Substitutions in a minibinder against a Tat pathway signal sequence domain protein

The target is a Tat pathway signal sequence domain protein from Actinomycetes.

Target sequence: MTHNSHKIPRRALLGGMAASGLAVALAPEAFALPQVPASPIQPSRVQRWSGMRSVNDWPIGAAAAAQTVEGAGIDVTLTTGAPSVVLLHALRRINYELVSLRPGDVAGLQHDRNVASPQRSNLLSGTAFLFRESFLPYGSTGDLFPDEIVVLEDIVAESRGVLAWGGHLKVPDQSLIYLAKGPTSPEVGRLQSHFDMVDHVDASGGAGTINAYLPERRAAALRELRLRRRR

Starting binder sequence: MQELLQEFPEFARAVREAERDHPEWKDDPEVQRLVADAKAFFRRLAALAFKPDADEAELRELRREFRGLQARFRRLLRR

Co-folded model of the target and the binder:
Amino acid sequence: MTHNSHKIPRRALLGGMAASGLAVALAPEAFALPQVPASPIQPSRVQRWSGMRSVNDWPIGAAAAAQTVEGAGIDVTLTTGAPSVVLLHALRRINYELVSLRPGDVAGLQHDRNVASPQRSNLLSGTAFLFRESFLPYGSTGDLFPDEIVVLEDIVAESRGVLAWGGHLKVPDQSLIYLAKGPTSPEVGRLQSHFDMVDHVDASGGAGTINAYLPERRAAALRELRLRRRR
Amino acid sequence: MQELLQEFPEFARAVREAERDHPEWKDDPEVQRLVADAKAFFRRLAALAFKPDADEAELRELRREFRGLQARFRRLLRR
């Protein structure tokens, strides 16, 4: 039995202590997302990726292994080390917060160099995954519920610049989550250490207890989105 | 109001699970209408969620609308 702080008036500030001034700024539009009608699937410009590194500068052909997504009982092949740690955390959050993942829902490492976008080259280096691609085809928008977009943007914000979501690309790729930083980025190493600690100490990895709709989390997600758009 | 903010994600997840079990749903106009209506519902819910003086009549109308979405979803599952 938890003494839920949400039911105790004086404890309402505890959940928002880090976001005291920001909680008021998260009026209804904090849950509003860009409203783009579902577009026809745009023809992809498939091109052969010729480089030895994906667009995020990770080497193609590095050691990769089938990794189990804890809680979902499915495997995904990802490059070992930081990419696996970070991407598996994101996949566990998707499994708990969006939809239960089943075999066939997730694709990791790809070997086919004919890619629809430079960001899809990140699948060649095992530093990206696709989730539910059959329902989220390349180039389409508007296929996700607004609350699902809130969760995906929270995952990206939690990663503090290391992860990106393809739904924000110029040609949207709503199924794609990928590392946006290269192998020498200090942010990658710091995030790996953080998620190793969380996953080691708490077997749920925090994913089952994360609430993306908390005002301070939503404020951080909106700030991250704004920063990326200014680029 | 808090009840609806908690219930809608569960509804959305149930729709996503059903899409997995019903591949024909991707091109079904009735499912497409349900999804569109559910998105519009959540936007209205979010707009009212932080009003300190939310109209009780508006709240009842939102709850009635959500029950309608749930009923339509259940009918689709029974087809």

All structures and changes in binding described here are computed predictions, not experimental observations.

Round 1 makes the substitution A12->G in the binder's first helix. The model cannot place the starting binder reliably, so A12 has no contacts to report. The variant is a better predicted binder and becomes the parent sequence. It now settles on the target, with G12 grazing target F145, though so light a contact does not explain the gain.

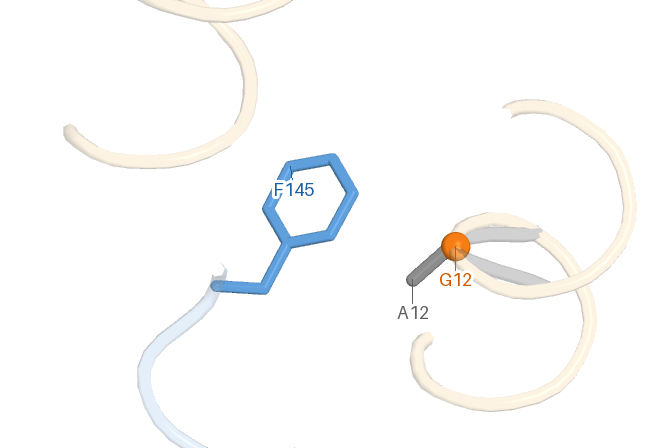
A12->G beside target F145, with the old side chain in gray, the new residue in orange and target residues in blue. Dashes in these pictures mark polar contacts in a single prediction; the text goes by what most predictions agree on, which may be fewer bonds.

Round 2 tries F42->H in the binder's third helix, where the phenylalanine rests against target L22, L26 and P146. Predicted affinity is much lower, and the parent sequence stays. The binder loses its defined placement, probably because the more polar histidine suits these nonpolar neighbors poorly.

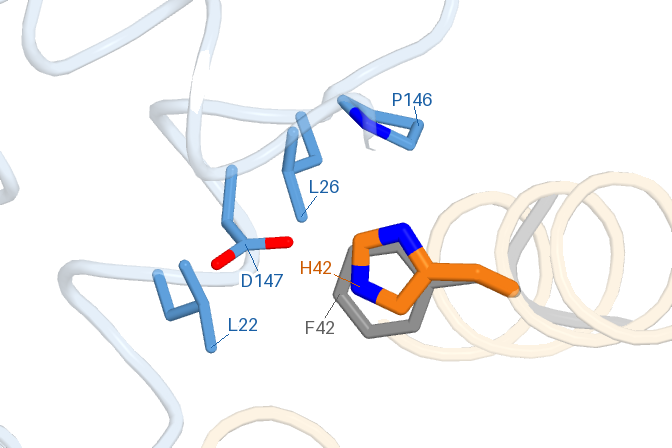
F42->H with target L22, L26, P146 and D147.

Round 3 tests A46->G, one turn further along, where the alanine lies against target L26. The substitution is predicted to be neutral and is not kept. G46 only brushes L26, suggesting that the lost methyl group contributes little.

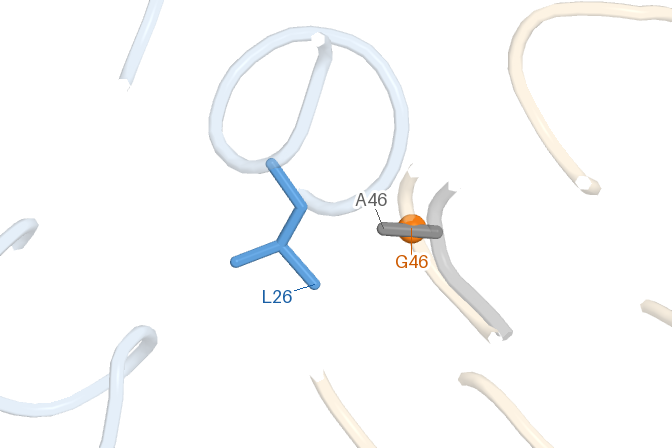
A46->G next to target L26.

In round 4, P9->F replaces a first-helix proline that contacts target D147. The variant is less likely to bind, by the model, and is dropped. No reliable binding mode remains; the large ring may be hard to accommodate here.

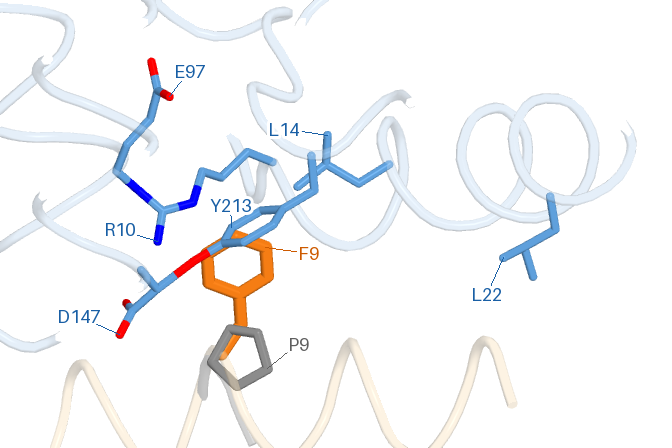
P9->F among target residues including E97, D147 and Y213.

Round 5 makes L5->H, also in the first helix, at a leucine that sits against target A19 and L22. This is a poorer predicted binder, so L5 stays. The model cannot settle on a complex, plausibly because a polar ring replaces a hydrophobic contact.

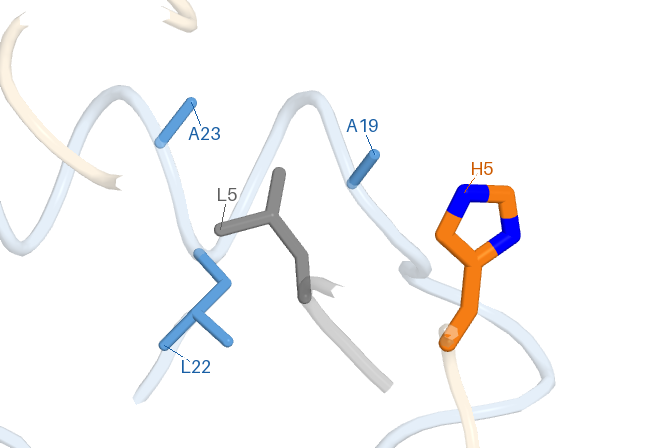
L5->H near target A19, L22 and A23.

Round 6 combines R16->K and E19->I in the first helix. R16 lies against target V99 and F145, hydrogen-bonds to the D143 backbone and forms a salt bridge with E148, close to the like charge of R132. Binder E19 pairs with that R132 and contacts target F135. The variant is expected to be a much weaker binder and is discarded. Its placement becomes uncertain. Lysine keeps the charge but lacks arginine's broad hydrogen-bonding group, and isoleucine cannot form a salt bridge, so either could be responsible.

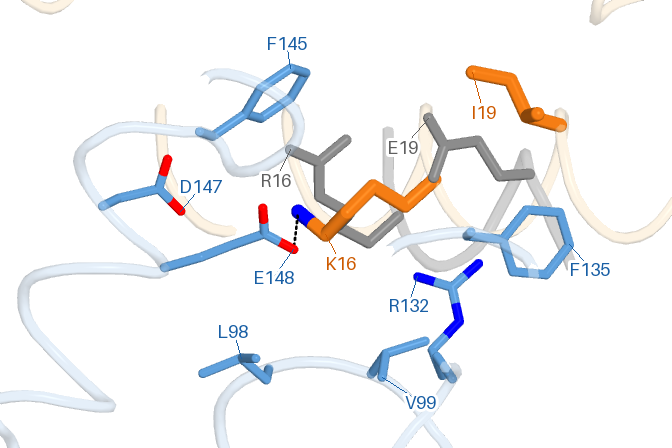
R16->K and E19->I with target V99, R132, F135, F145 and E148.

Round 7 introduces V35->K in the third helix, where valine makes only glancing contact with target F145. Predicted affinity is much higher, and this becomes the parent sequence. K35 forms a salt bridge with target D143, and the binder shifts so that its R16 also pairs with D143, although its E19 comes close to the same negative charge. The added charge pairing and the repositioning probably both help.

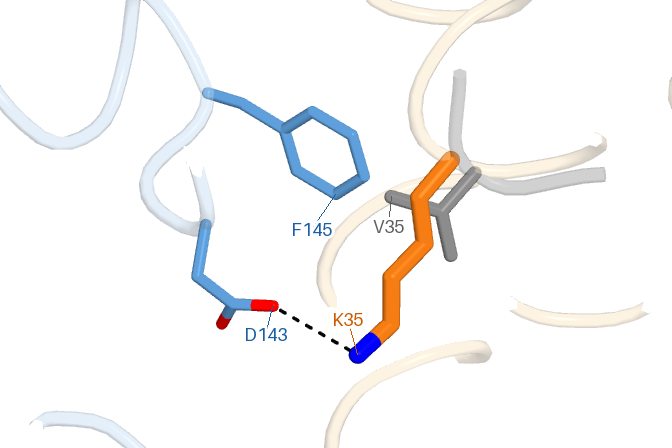
V35->K with target D143 and F145.

Round 8 pairs G12->S with F50->W. G12 skims target F145, while F50, in the third helix, rests on target V24, A27 and P28. Together they are predicted to be beneficial, and both are carried forward. The binder moves again: S12 sits against F145 and hydrogen-bonds to target D147, W50 lies on target P215 and R218, and binder F8 leaves F145. The new hydroxyl and the broader ring are both plausible contributors, but neither is tested alone.

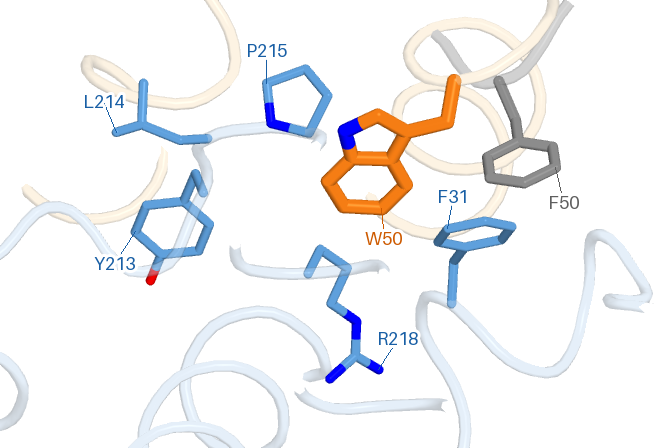
F50->W with target residues including Y213, P215 and R218.

Round 9 tries E17->D with F42->K. In the first helix, E17 hydrogen-bonds to the backbone of target S100 and forms a salt bridge with R102; binder F42 now covers target P146 and D147. The variant is far less likely to bind, by the model, and is set aside. It has no dependable placement. The shorter acid may fall short of its partners, and lysine may be a poor replacement for a ring against proline, even with an aspartate nearby.

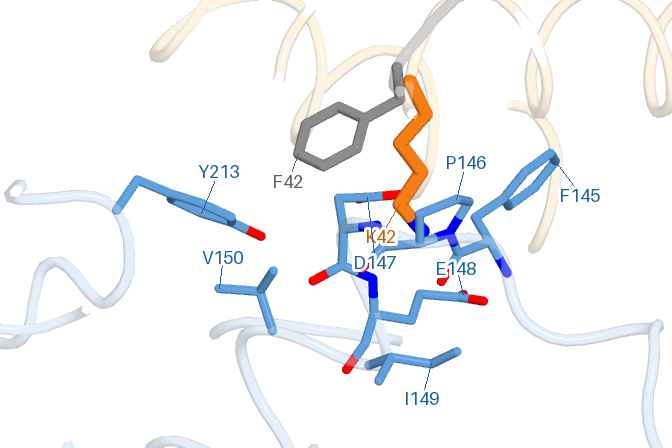
F42->K among target residues including F145, P146 and D147.

Round 10 makes F8->M, R20->Y and K51->E. In the first helix, F8 contacts target D147, and R20 pairs with target D105 and hydrogen-bonds to the S100 backbone, while lying against R102 and near R132, both positive like itself. K51, in a loop, has no lasting target contact. Predicted affinity is essentially unchanged, and the parent sequence stands. In a shifted complex, M8 meets target L22 and E51 grazes target P9 and R10. Y20 lies against V99, R102 and D105 and hydrogen-bonds to D105, R132 and the S100 backbone, while binder F42 loses D147. Gains and losses may cancel.

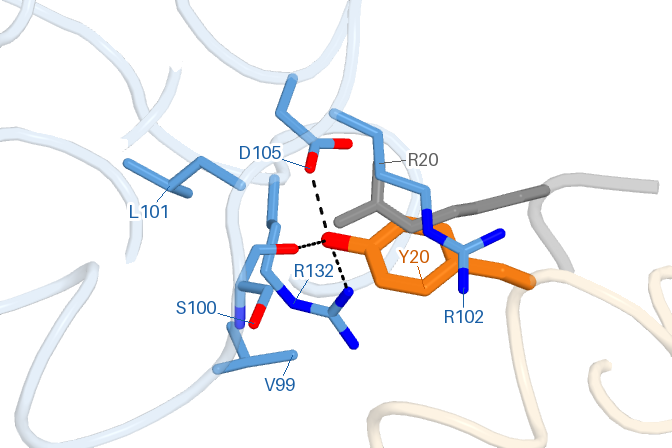
R20->Y with target V99, S100, R102, D105 and R132.

Round 11 tests R16->V alone. The arginine rests on target V99 and F145 near R132, hydrogen-bonds to the D143 backbone and forms salt bridges with D143 and E148. The result is a much poorer predicted binder, which is not kept. V16 still touches V99 and F145 but makes none of the polar links. The binder shifts and its K35 loses D143, although its D21 gains a salt bridge with target R102. Hydrophobic contact alone seems insufficient here.

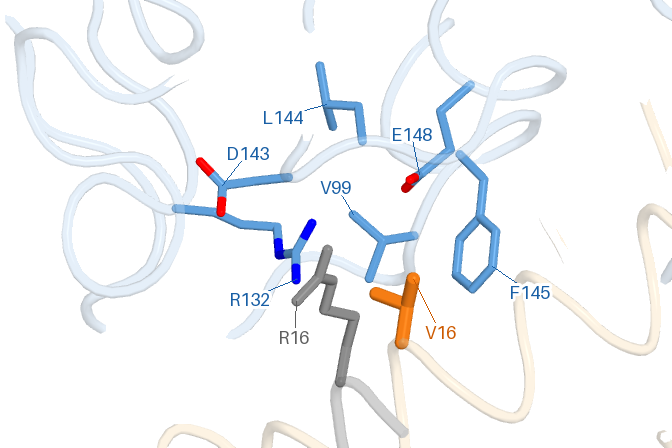
R16->V with target V99, D143, F145 and E148.

Round 12 combines Q2->S with R16->M. Q2, at the start of the first helix, brushes target N211, Y213, L214 and P215, while R16 bridges target D143 and E148. The pair is predicted to be strongly deleterious and is dropped. S2 has no steady contact, and M16 lies against target V99, R132 and E148 without salt bridges. Again binder K35 loses D143 and binder D21 gains R102. The resemblance to round 11 points to the missing arginine, though S2 may contribute.

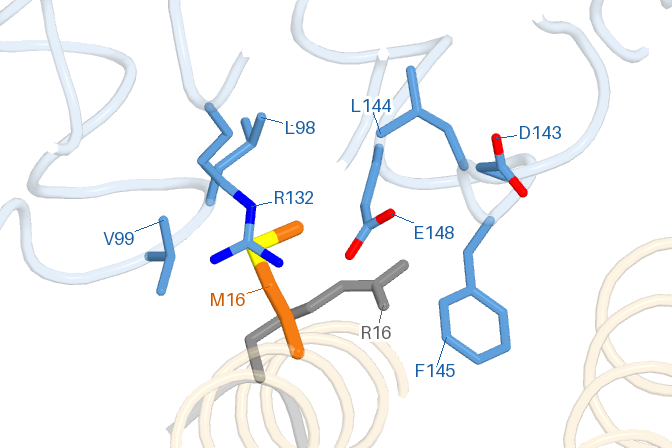
R16->M with target V99, R132, D143 and E148.

Round 13 isolates E17->D, at the glutamate that reaches target R102 and the S100 backbone. Predicted affinity is lower, so E17 remains. D17 just grazes S100, with neither the salt bridge nor the hydrogen bond. Since the charge is unchanged, the likely cause is the shorter reach.

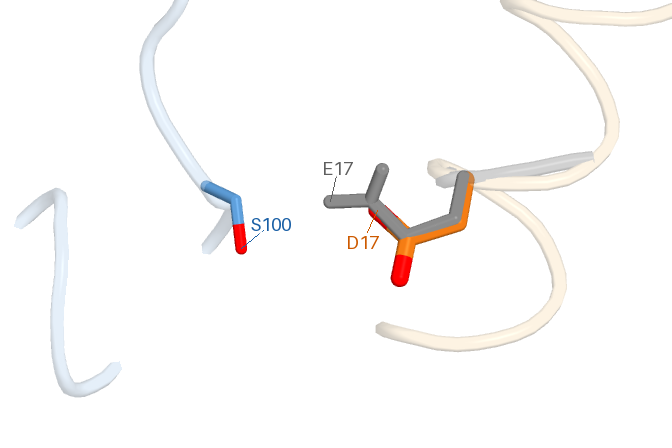
E17->D beside target S100.

Round 14 brings together P9->A, R20->Y and A47->P. P9 now contacts target Y213, R20 pairs with target D105 close to R102 and R132, and A47, in the third helix, makes no steady target contact. The variant is expected to be a stronger binder and becomes the parent sequence. A9 keeps the Y213 contact, and P47 stays clear of the target. Y20 lies against V99, R102 and D105 and hydrogen-bonds to D105 and R132. Binder Q2 and E17 gain hydrogen bonds to target N211 and S100, respectively. Tyrosine may relieve charge repulsion, and alanine may suit the helix better than proline, but the credit cannot be divided, and R20->Y brings no net gain with its partners in round 10.

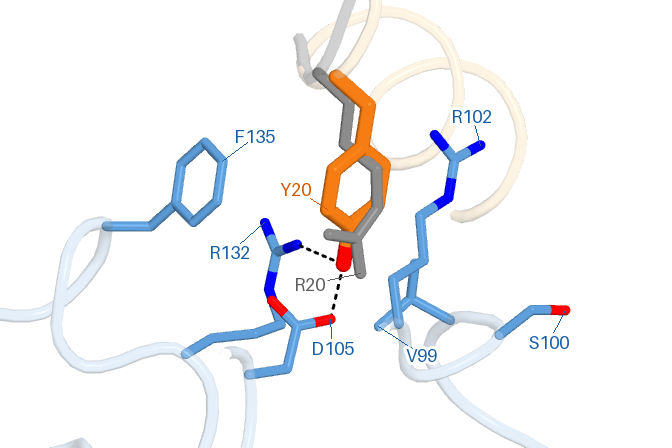
R20->Y with target V99, R102, D105 and R132.

Round 15 tries F8->R and K35->Y. F8 lies against target D147, while K35 pairs with target D143 and rests on F145. By the model, the variant is about as likely to bind as the parent sequence, which is retained. R8 forms a salt bridge with D147, and Y35 keeps the F145 contact, but both it and binder R16 lack a salt bridge to D143. The new charge pair, along with added contacts such as binder F42 on target Y213, may offset those losses.

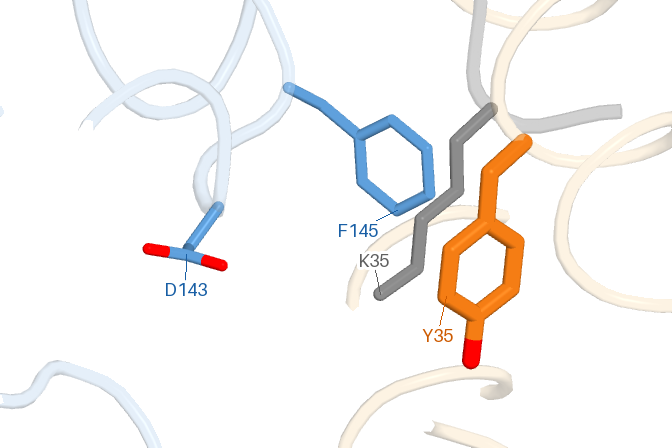
K35->Y with target D143 and F145.

Round 16 makes Y20->W and F42->N. Y20 contacts target V99, R102 and D105 and hydrogen-bonds to D105 and R132; F42 covers target P146 and D147. Predicted affinity is far lower, and neither substitution is kept. The binder shifts, and W20 holds on to R102 and D105 but loses V99 and the bond to R132. N42 still meets P146 and D147 and adds a hydrogen bond to the D147 backbone. Losing either the tyrosine hydroxyl or the phenylalanine's nonpolar surface could account for the drop.

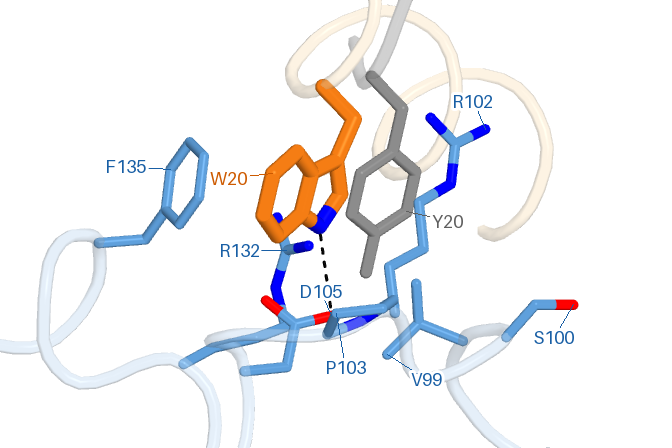
Y20->W with target V99, R102, D105 and R132.

The best design overall comes from round 14. It carries P9->A, A12->S (by way of glycine), R20->Y, V35->K, A47->P and F50->W, and is a much better predicted binder than the start, with a confidently modelled interface.

Final binder sequence: MQELLQEFAEFSRAVREAEYDHPEWKDDPEVQRLKADAKAFFRRLAPLAWKPDADEAELRELRREFRGLQARFRRLLRR

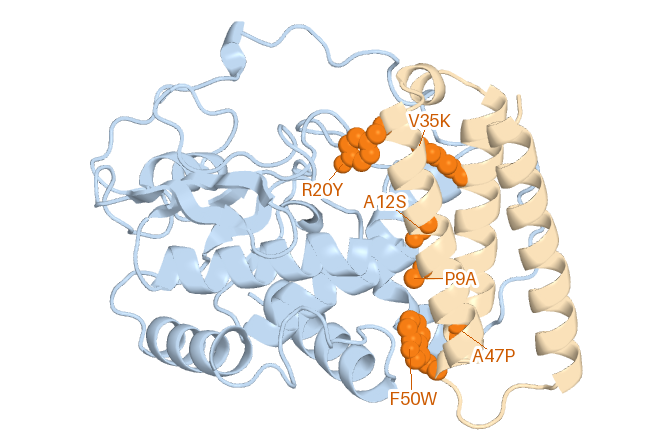
The final complex, with the target in pale blue, the binder in pale orange and side chains that differ from the start as orange spheres.

For this target, the predictions favor a binder whose first and third helices surround the stretch from target D143 to E148, covering F145 and P146 while pairing with the acids. The clearest preferences are arginine at binder position 16, to reach target D143 and E148; glutamate at 17, long enough to reach target R102; and phenylalanine at 42, over target P146. Lysine at 35 is strongly favored over valine, though tyrosine there is tolerated alongside arginine at 8.

With less certainty, because they arrive in combinations, the predictions favor binder S12 against target F145 and D147, Y20 between target D105 and R132, and W50 against target Y213, P215 and R218. Binder L5 and a compact residue at 9 also meet Y213, while binder R13 hydrogen-bonds to target N95, Y96 and S100 but is never varied. The predictions argue against replacing R16 with a nonpolar residue, shortening E17, putting polar or charged side chains at 42, and using histidine at 5 or a bulky ring at 9.